Student: The target is a peroxiredoxin from Actinomycetota, with this sequence: MAIKVGDPAPDFTIPDQHGRPTTLSEVNSPTLIVFFPAAFTPVCQSELAALREADLRGTTVLAISCDSPYALRAFAESEGLPFALLSDFWPHGDVARAYGAFHADRGIAGRLSVLVDGAGVVRARWESPAGQAREVSEYLGAIAVLERA

The starting minibinder is: MTAAERVQRYLDYFQRRAEELEDTDPDAAELLREMRESMRRSFEVMYVYEGPSEEEILERLERLLAALQRIYDSLAGRTGGRYERWEDL

Here is the predicted structure of the unmutated complex.
């Protein structure tokens, strides 16, 4: 059940790394959702560090994995990540499933990224194999297009 | 020992420690169980998909343990307890 450009983004409420609930429909800005397999892995670390350094022009980043909030907080502190890391730990993988990003064989999220506009509509998506980083330059291009709309 | 054997020692330690704390500090026990599960998945992803060197695995283990130690110490501060340092395992 892969989501498509033009679909409404599935809503969710899951905790950030501090245990605070975050609801997608309550984010009043364009949002880049970045699913990733696991905290503390080299590919995830490099992808999220690149996001930390990018000028996303006011786009909210929600980075989502099936790790617990404690592991996500540890990861964010270790890597100096300023944005929200959301825990899809319980019920395990529910948000990833809603987006078609859940890999049931290992119980992890895949590398799916989704750009959602301020009205909650999917404007772009990107997907990479688990061992291959996504490129921030592609996000910047799509954000620029959305900004002009 | 190999990086994988060292990771497994921490996973076993967290499980054992969570069991020891269940009745006296259930918040710490829950933290340790959740940390164990996340650590297990993270290293599985690294081994299966990312192919880092032994040195890279050990470096990331040390960074993870240091970060989790801070959270564990913060929990102890709320409960008035002191917890052991994991780097000594």
């Amino acid at each position: 059940m892969a989501i498509k450009v033009g679909d409404p983004a599935p809503d969710f409420t899951i905790p950030d790394q501090h245990g605070r609930p975050t609801t997608l429909s309550e984010v009043n800005s364009p949002t880049l959702i970045v699913f990733f397999p696991a905290a503390f892995t080299p590919v995830c670390q490099s992808e999220l560090a690149a996001l930390r350094e990018a000028d996303l022009r006011g786009t909210t980043v929600l980075a989502i994995s099936c790790d617990s909030p404690y592991a996500l907080r540890a990861f964010a502190e270790s890597e100096g990540l300023p944005f929200a890391l959301l825990s899809d730990f319980w019920p395990h993988g529910d948000v990833a499933r809603a987006y078609g990003a859940f890999h049931a064989d290992r119980g992890i999220a895949g590398r799916l990224s989704v750009l959602v506009d301020g009205a909650g509509v999917v404007r772009a998506r990107w997907e990479s194999p688990a061992g291959q980083a996504r490129e921030v330059s592609e996000y910047l291009g799509a954000i620029a297009v959305l900004e002009r709309a | 020992m190999t990086a994988a054997e060292r990771v497994q020692r921490y996973l076993d330690y967290f499980q054992r420690r969570a069991e020891e704390l269940e009745d006296t500090d259930p918040d710490a026990a829950e933290l340790l169980r959740e940390m164990r599960e996340s650590m297990r998945r993270s290293f599985e992803v690294m081994y299966v998909y990312e192919g880092p060197s032994e040195e890279e695995i050990l470096e990331r283990l040390e960074r993870l343990l240091a970060a989790l130690q801070r959270i564990y110490d913060s929990l102890a501060g709320r409960t008035g307890g002191r917890y052991e340092r994991w780097e000594d395992l």

All structures and binding effects here are model predictions, which experiments might not bear out.

In the binder's second helix, Val45 nestles against the target's Pro37, Ala38, Thr41 and Ile108. Should Val45→Ser be considered a downgrade?

Tutor: Yes, a large predicted downgrade, with no reliable binding position. Serine is small and polar, so it probably leaves this largely nonpolar pocket underfilled.

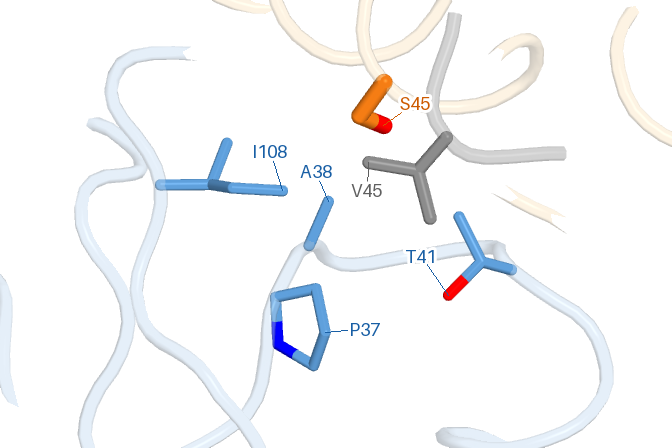
Val45→Ser beside target Pro37, Ala38, Thr41 and Ile108, with the old side chain gray, the new one orange and target residues blue. Throughout, dashed lines are the polar contacts of just the one model drawn; the discussion ignores those that don't recur across predictions.

Student: Binder Glu44 and Arg63, in the second and third helices, form salt bridges with target Arg106 and Glu79, respectively. How does Glu44→His/Arg63→Tyr compare with the parent sequence?

Tutor: It is predicted to bind far worse, without settling into a clear pose. Both charges go at once, so neither mutation can be singled out.

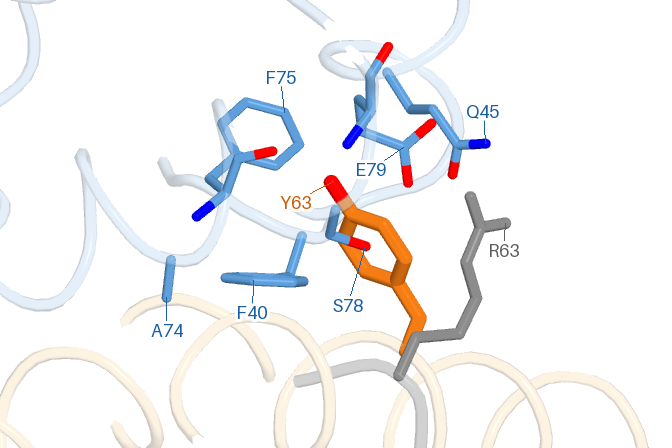
Arg63→Tyr, overlaid on the parent's pose, near target Phe40 and Glu79.

Student: In the second helix, Met46 rests on target Thr41 and Pro42. Glu50 hydrogen-bonds to target Thr41 and the Val43 backbone, touches Val43 and pairs with Arg111. Does Met46→Phe/Glu50→Lys bind more tightly?

Tutor: No, predicted binding is much weaker, and the placement is uncertain. Lysine could repel target Arg111 and the ring could crowd Pro42, but this mutant cannot separate those effects.

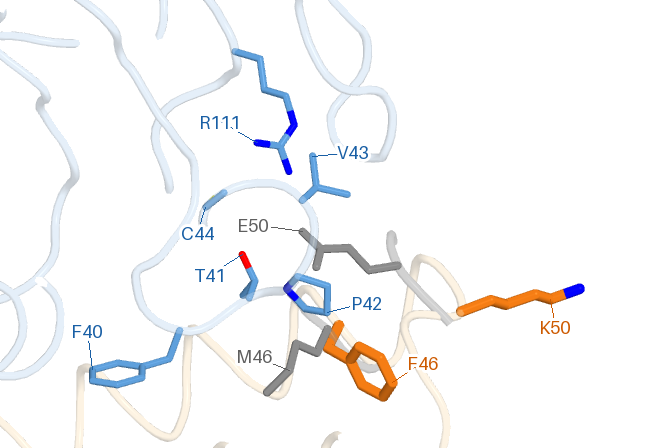
Met46→Phe/Glu50→Lys, overlaid on the parent's pose, near target Thr41, Pro42, Val43 and Arg111.

Student: Met35, in the second helix, has no consistent target contact, while Arg63 pairs with target Glu79. Is Met35→Trp/Arg63→Pro deleterious?

Tutor: Yes, strongly so in the prediction, which yields no trustworthy complex. Proline may disrupt the third helix, though the bulky tryptophan could also be responsible.

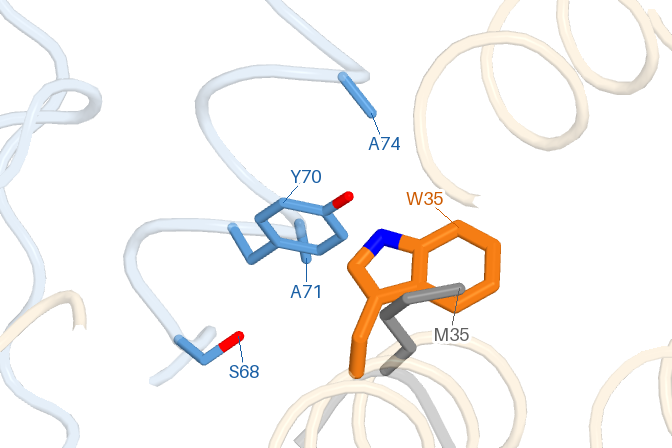
Met35→Trp near target Ser68, Tyr70 and Ala71.

Student: Val48, in the second helix, leans on target Arg106. After Val48→Asp, does binding go down?

Tutor: No, it is expected to stay level. Aspartate forms a salt bridge with Arg106, but binder Tyr49 loses its hold on that arginine and Glu34 leaves target Tyr70. Gains and losses seem to cancel, and the parent sequence stays.

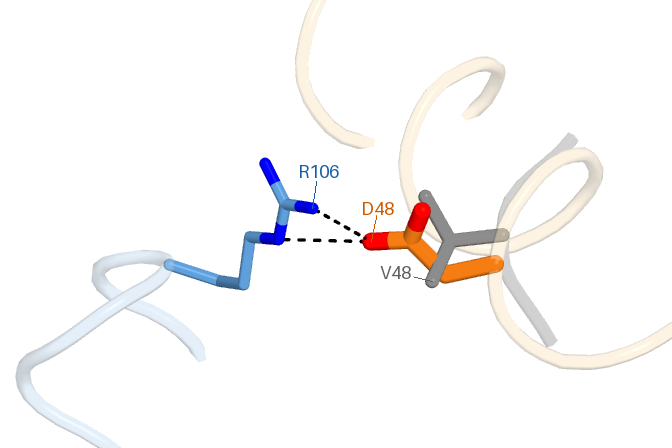
Val48→Asp beside target Arg106.

Student: Glu37, in the same helix, only grazes target Phe89. Is Glu37→Lys a downgrade?

Tutor: Yes, a large computed downgrade, with no dependable pose. So faint a contact does not explain it, although the charge reversal may matter.

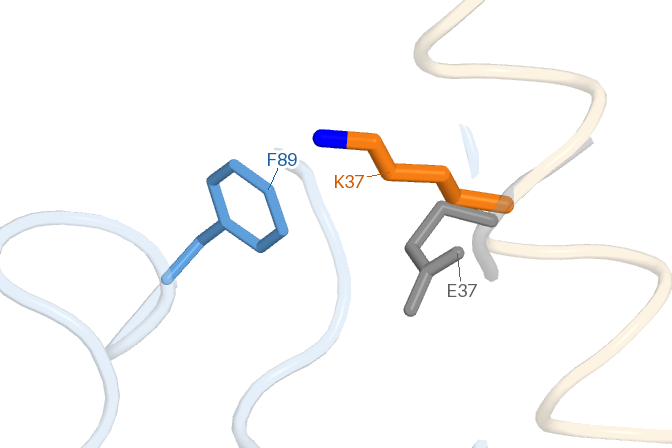
Glu37→Lys near target Phe89.

Student: Back to Met46, which lies against target Thr41 and Pro42. How does Met46→Thr compare with the parent sequence?

Tutor: Modelled binding is far worse, and no clear docking emerges. Short, branched threonine probably cannot follow this surface as flexible methionine does.

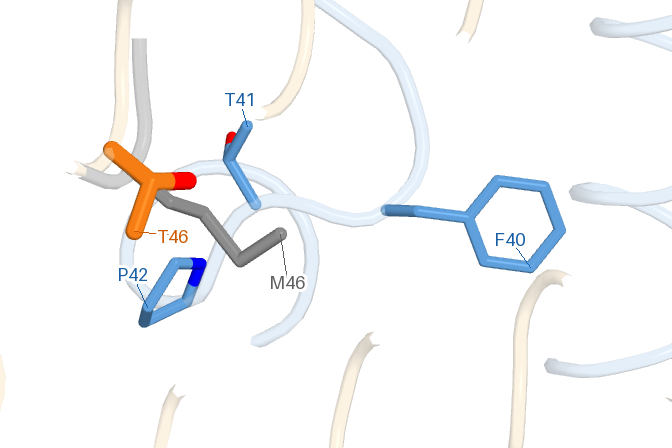
Met46→Thr beside target Phe40, Thr41 and Pro42.

Student: At that same contact with target Thr41 and Pro42, does Met46→Phe alone bind more tightly?

Tutor: No, it is predicted to be much weaker, again without a settled position. The site seems to need methionine's shape, beyond mere hydrophobicity. Since phenylalanine alone does such damage, the earlier double mutant tells us little about Glu50→Lys.

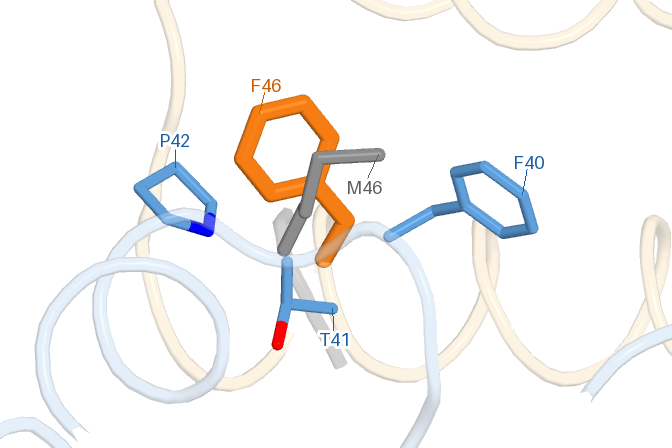
Met46→Phe beside target Phe40, Thr41 and Pro42.

Student: Arg63 has its salt bridge to target Glu79. Is Arg63→His deleterious?

Tutor: No, it is predicted to be neutral and is not kept. Histidine hydrogen-bonds to Glu79 and touches target Phe40, while binder Glu50 loses its bond to the target's Val43 backbone. The salt bridge appears replaceable.

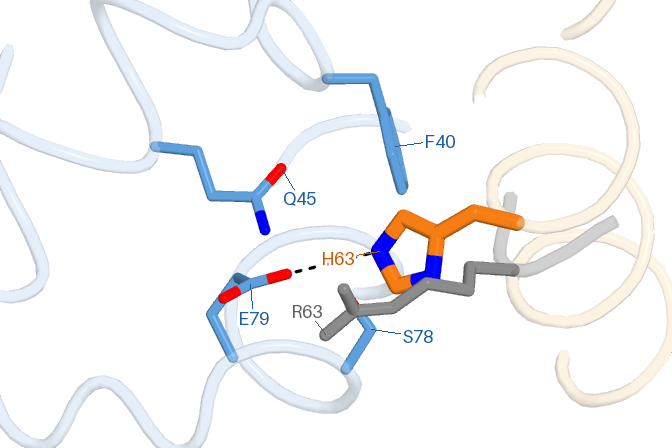
Arg63→His near target Phe40 and Glu79.

Student: Arg60, in the third helix, lies along target Pro42 and hydrogen-bonds to Gln45. Does binding fall after Arg60→Glu?

Tutor: Yes, it falls steeply in the model, leaving no credible pose. Glutamate is shorter and oppositely charged, and probably cannot reproduce arginine's reach and hydrogen-bond donation.

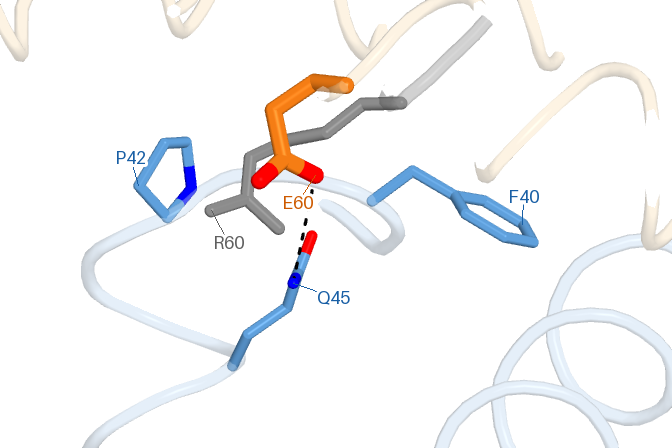
Arg60→Glu near target Phe40, Pro42 and Gln45.

Student: Ile71, in the third helix, sits against target Tyr70, Arg73 and Ala74. Should Ile71→Tyr count as a downgrade?

Tutor: No, it is a large predicted upgrade and becomes the parent sequence. Tyrosine contacts target Tyr70 and hydrogen-bonds to Arg73. Binder Arg41 gains contacts with target Ala38 and Cys66, while Tyr49 loses its hydrogen bond to Arg106 and Leu68 loosens from Ala74. The benefit may come partly from this wider resettling.

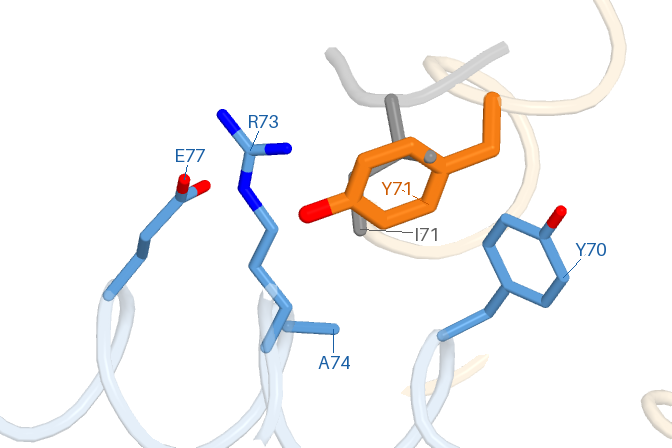
Ile71→Tyr near target Tyr70, Arg73 and Ala74.

Student: Tyr49, in the second helix, now covers target Arg106, Ile108 and Ala130. How does Tyr49→Asp compare with the new parent sequence?

Tutor: It is predicted to bind far worse. Aspartate pairs with Arg106 and still touches Ala130, but binder Glu37, Val45 and Val48 lose contact with target Phe89, Ile108 and Arg106, respectively. A salt bridge apparently cannot replace the ring's broad surface.

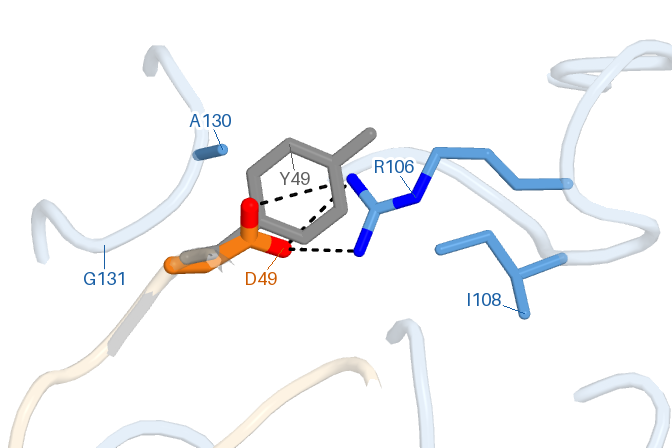
Tyr49→Asp near target Arg106, Ile108 and Ala130.

Student: Glu34, in the second helix, touches target Ser68 and Phe89. Does Glu34→Lys bind more tightly?

Tutor: No, computed binding is much weaker, with no well-defined complex. Glutamate can accept a hydrogen bond from serine and lysine cannot, which may contribute, though these contacts do not establish the cause.

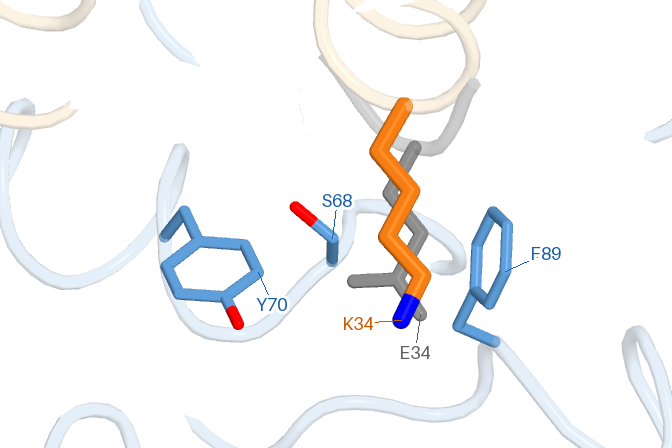
Glu34→Lys near target Ser68, Tyr70 and Phe89.

Student: Glu56, in the third helix, just brushes target Pro42. Is Glu56→Leu deleterious?

Tutor: Yes, severely in the prediction, which cannot place the binder reliably. That marginal contact offers no explanation.

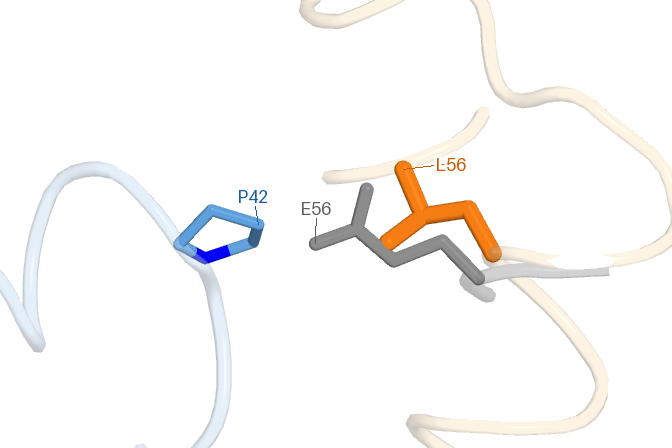
Glu56→Leu near target Pro42.

Student: The binder's Arg40, in the second helix, hardly reaches target Arg106. After Arg40→Phe, does binding drop?

Tutor: No, predicted binding holds level, and the parent sequence stays. The ring finds no lasting partner, which probably explains the tolerance. Binder Arg41 trades target Ala38 and Cys66 for the Gly107 backbone, and Ser38 bonds to the target's Ser68 backbone.

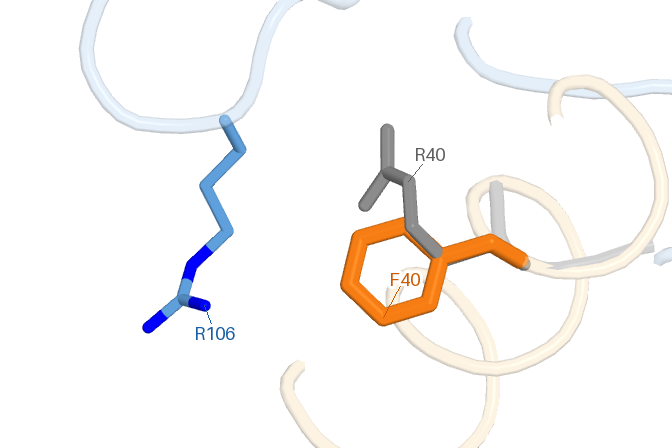
Binder Arg40→Phe near target Arg106.

Student: Tyr71 touches target Tyr70 and hydrogen-bonds to Arg73. Is Tyr71→Val a downgrade?

Tutor: No, it is a predicted upgrade and is carried forward. Valine fits against target Arg73 and Ala74. Binder Met35 now reaches target Tyr70 and Ser38 hydrogen-bonds to Asp67, while Arg41 leaves Ala38 and Cys66. Tyrosine's hydrogen bond is thus dispensable. Both replacements outdo isoleucine, so size alone explains little; how the helices settle may matter more.

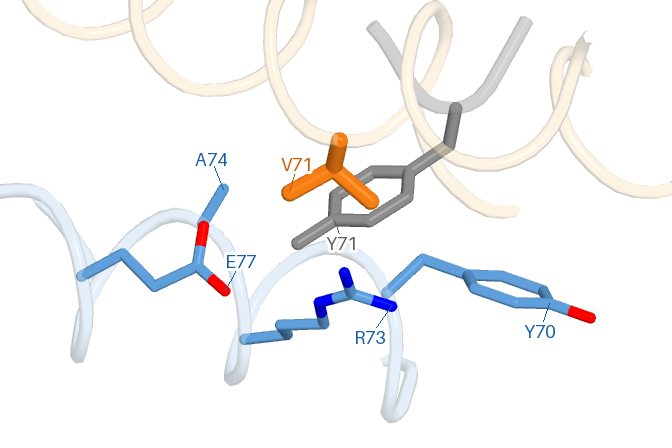
Tyr71→Val near target Tyr70, Arg73 and Ala74.

Student: Leu68, in the third helix, lightly touches target Ala71 and Ala74. How does Leu68→Gln compare with this parent sequence?

Tutor: It is expected to bind far worse. Glutamine only skims Ala74. Binder Met35 and Ser38 lose target Tyr70 and Asp67, although Arg41 regains Ala38 and Tyr49 reaches Ile108. Leucine may help hold the binder's helices in position, a job that suits a polar side chain poorly.

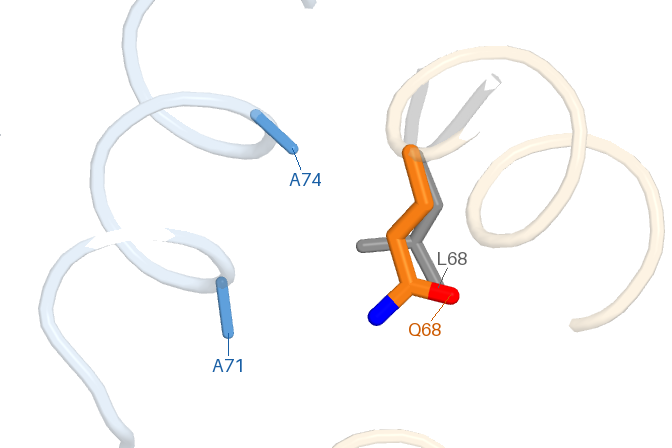
Leu68→Gln near target Ala71 and Ala74.

Student: Leu31 and Leu75, in the second and third helices, both contact target Tyr70. Does Leu31→Ile/Leu75→Glu bind more tightly?

Tutor: Yes, it is predicted to bind more tightly and becomes the parent sequence. Both new residues keep contact with Tyr70, and glutamate adds a salt bridge to target Arg73. Binder Pro52 meets target Pro42, while Arg41 loses a hydrogen bond to His92. The charge pair is a plausible cause, but neither mutation is tested alone.

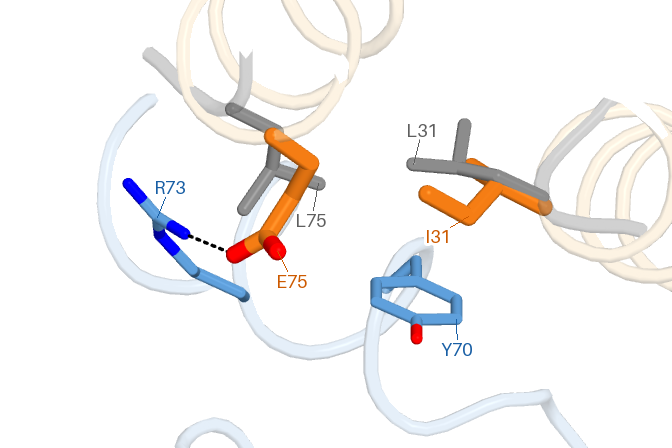
Leu31→Ile/Leu75→Glu beside target Tyr70 and Arg73.

Student: In the third helix, Ala67 fits against target Phe40 and Ala74, and Val71 against Tyr70, Arg73 and Ala74. Is Ala67→Leu/Val71→Trp deleterious?

Tutor: Yes, the predicted loss is large. Leucine contacts target Ser78 instead, and tryptophan scarcely meets Tyr70 and Arg73. Binder Leu68, Ser74 and Glu75 lose contacts with target Ala71, Arg73 and Tyr70, respectively, though Met35 and Arg41 gain others. The combined bulk probably pushes the helix away, but the blame cannot be divided.

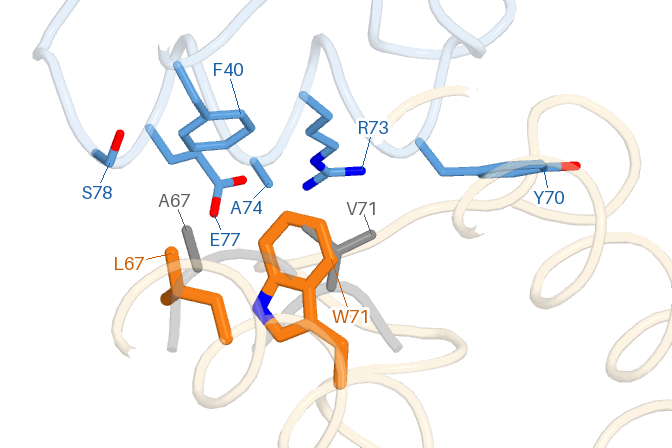
Ala67→Leu/Val71→Trp near target Phe40, Tyr70, Arg73, Ala74 and Ser78.

Student: Which design is best overall?

Tutor: The one carrying Leu31→Ile/Ile71→Val/Leu75→Glu, which is predicted to bind far better than the start, with a confidently modelled interface. Its sequence is: MTAAERVQRYLDYFQRRAEELEDTDPDAAEILREMRESMRRSFEVMYVYEGPSEEEILERLERLLAALQRVYDSEAGRTGGRYERWEDL

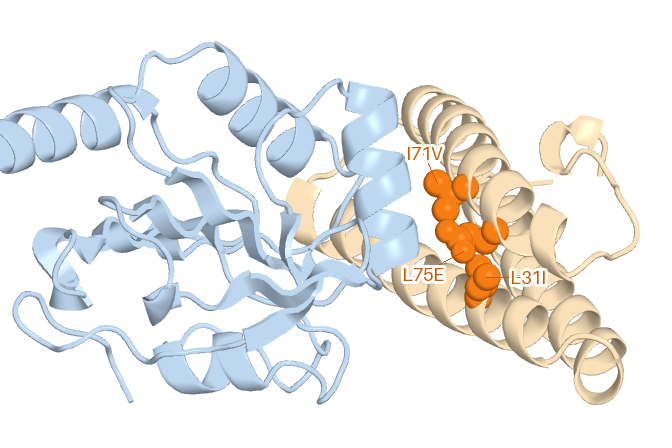
The final complex, with the target pale blue, the binder pale orange and side chains that differ from the start as orange spheres.

Student: What does this target want from a binder?

Tutor: The predictions favor close nonpolar packing from the second helix: Val45 in the pocket by target Pro37 and Ile108, flexible Met46 over Thr41 and Pro42, and aromatic Tyr49 across Arg106 and Ala130. In the third helix they favor long, positive Arg60 by target Pro42 and Gln45, hydrophobic Leu68, and valine at 71 ahead of tyrosine and isoleucine.

The best model also has Ile31 on target Tyr70 and small Ala67 against Phe40 and Ala74, with Glu44, Glu50 and Glu75 pairing with target Arg106, Arg111 and Arg73, though none of these is tested singly. Binder positions 40, 48 and 63 each tolerate a substitution.

The predictions argue against reversing the charge at binder positions 34, 37 or 60, putting leucine at 56, enlarging 67 and 71 together, or replacing the packing residues at 45, 46, 49 and 68 with polar ones, even when a salt bridge is on offer.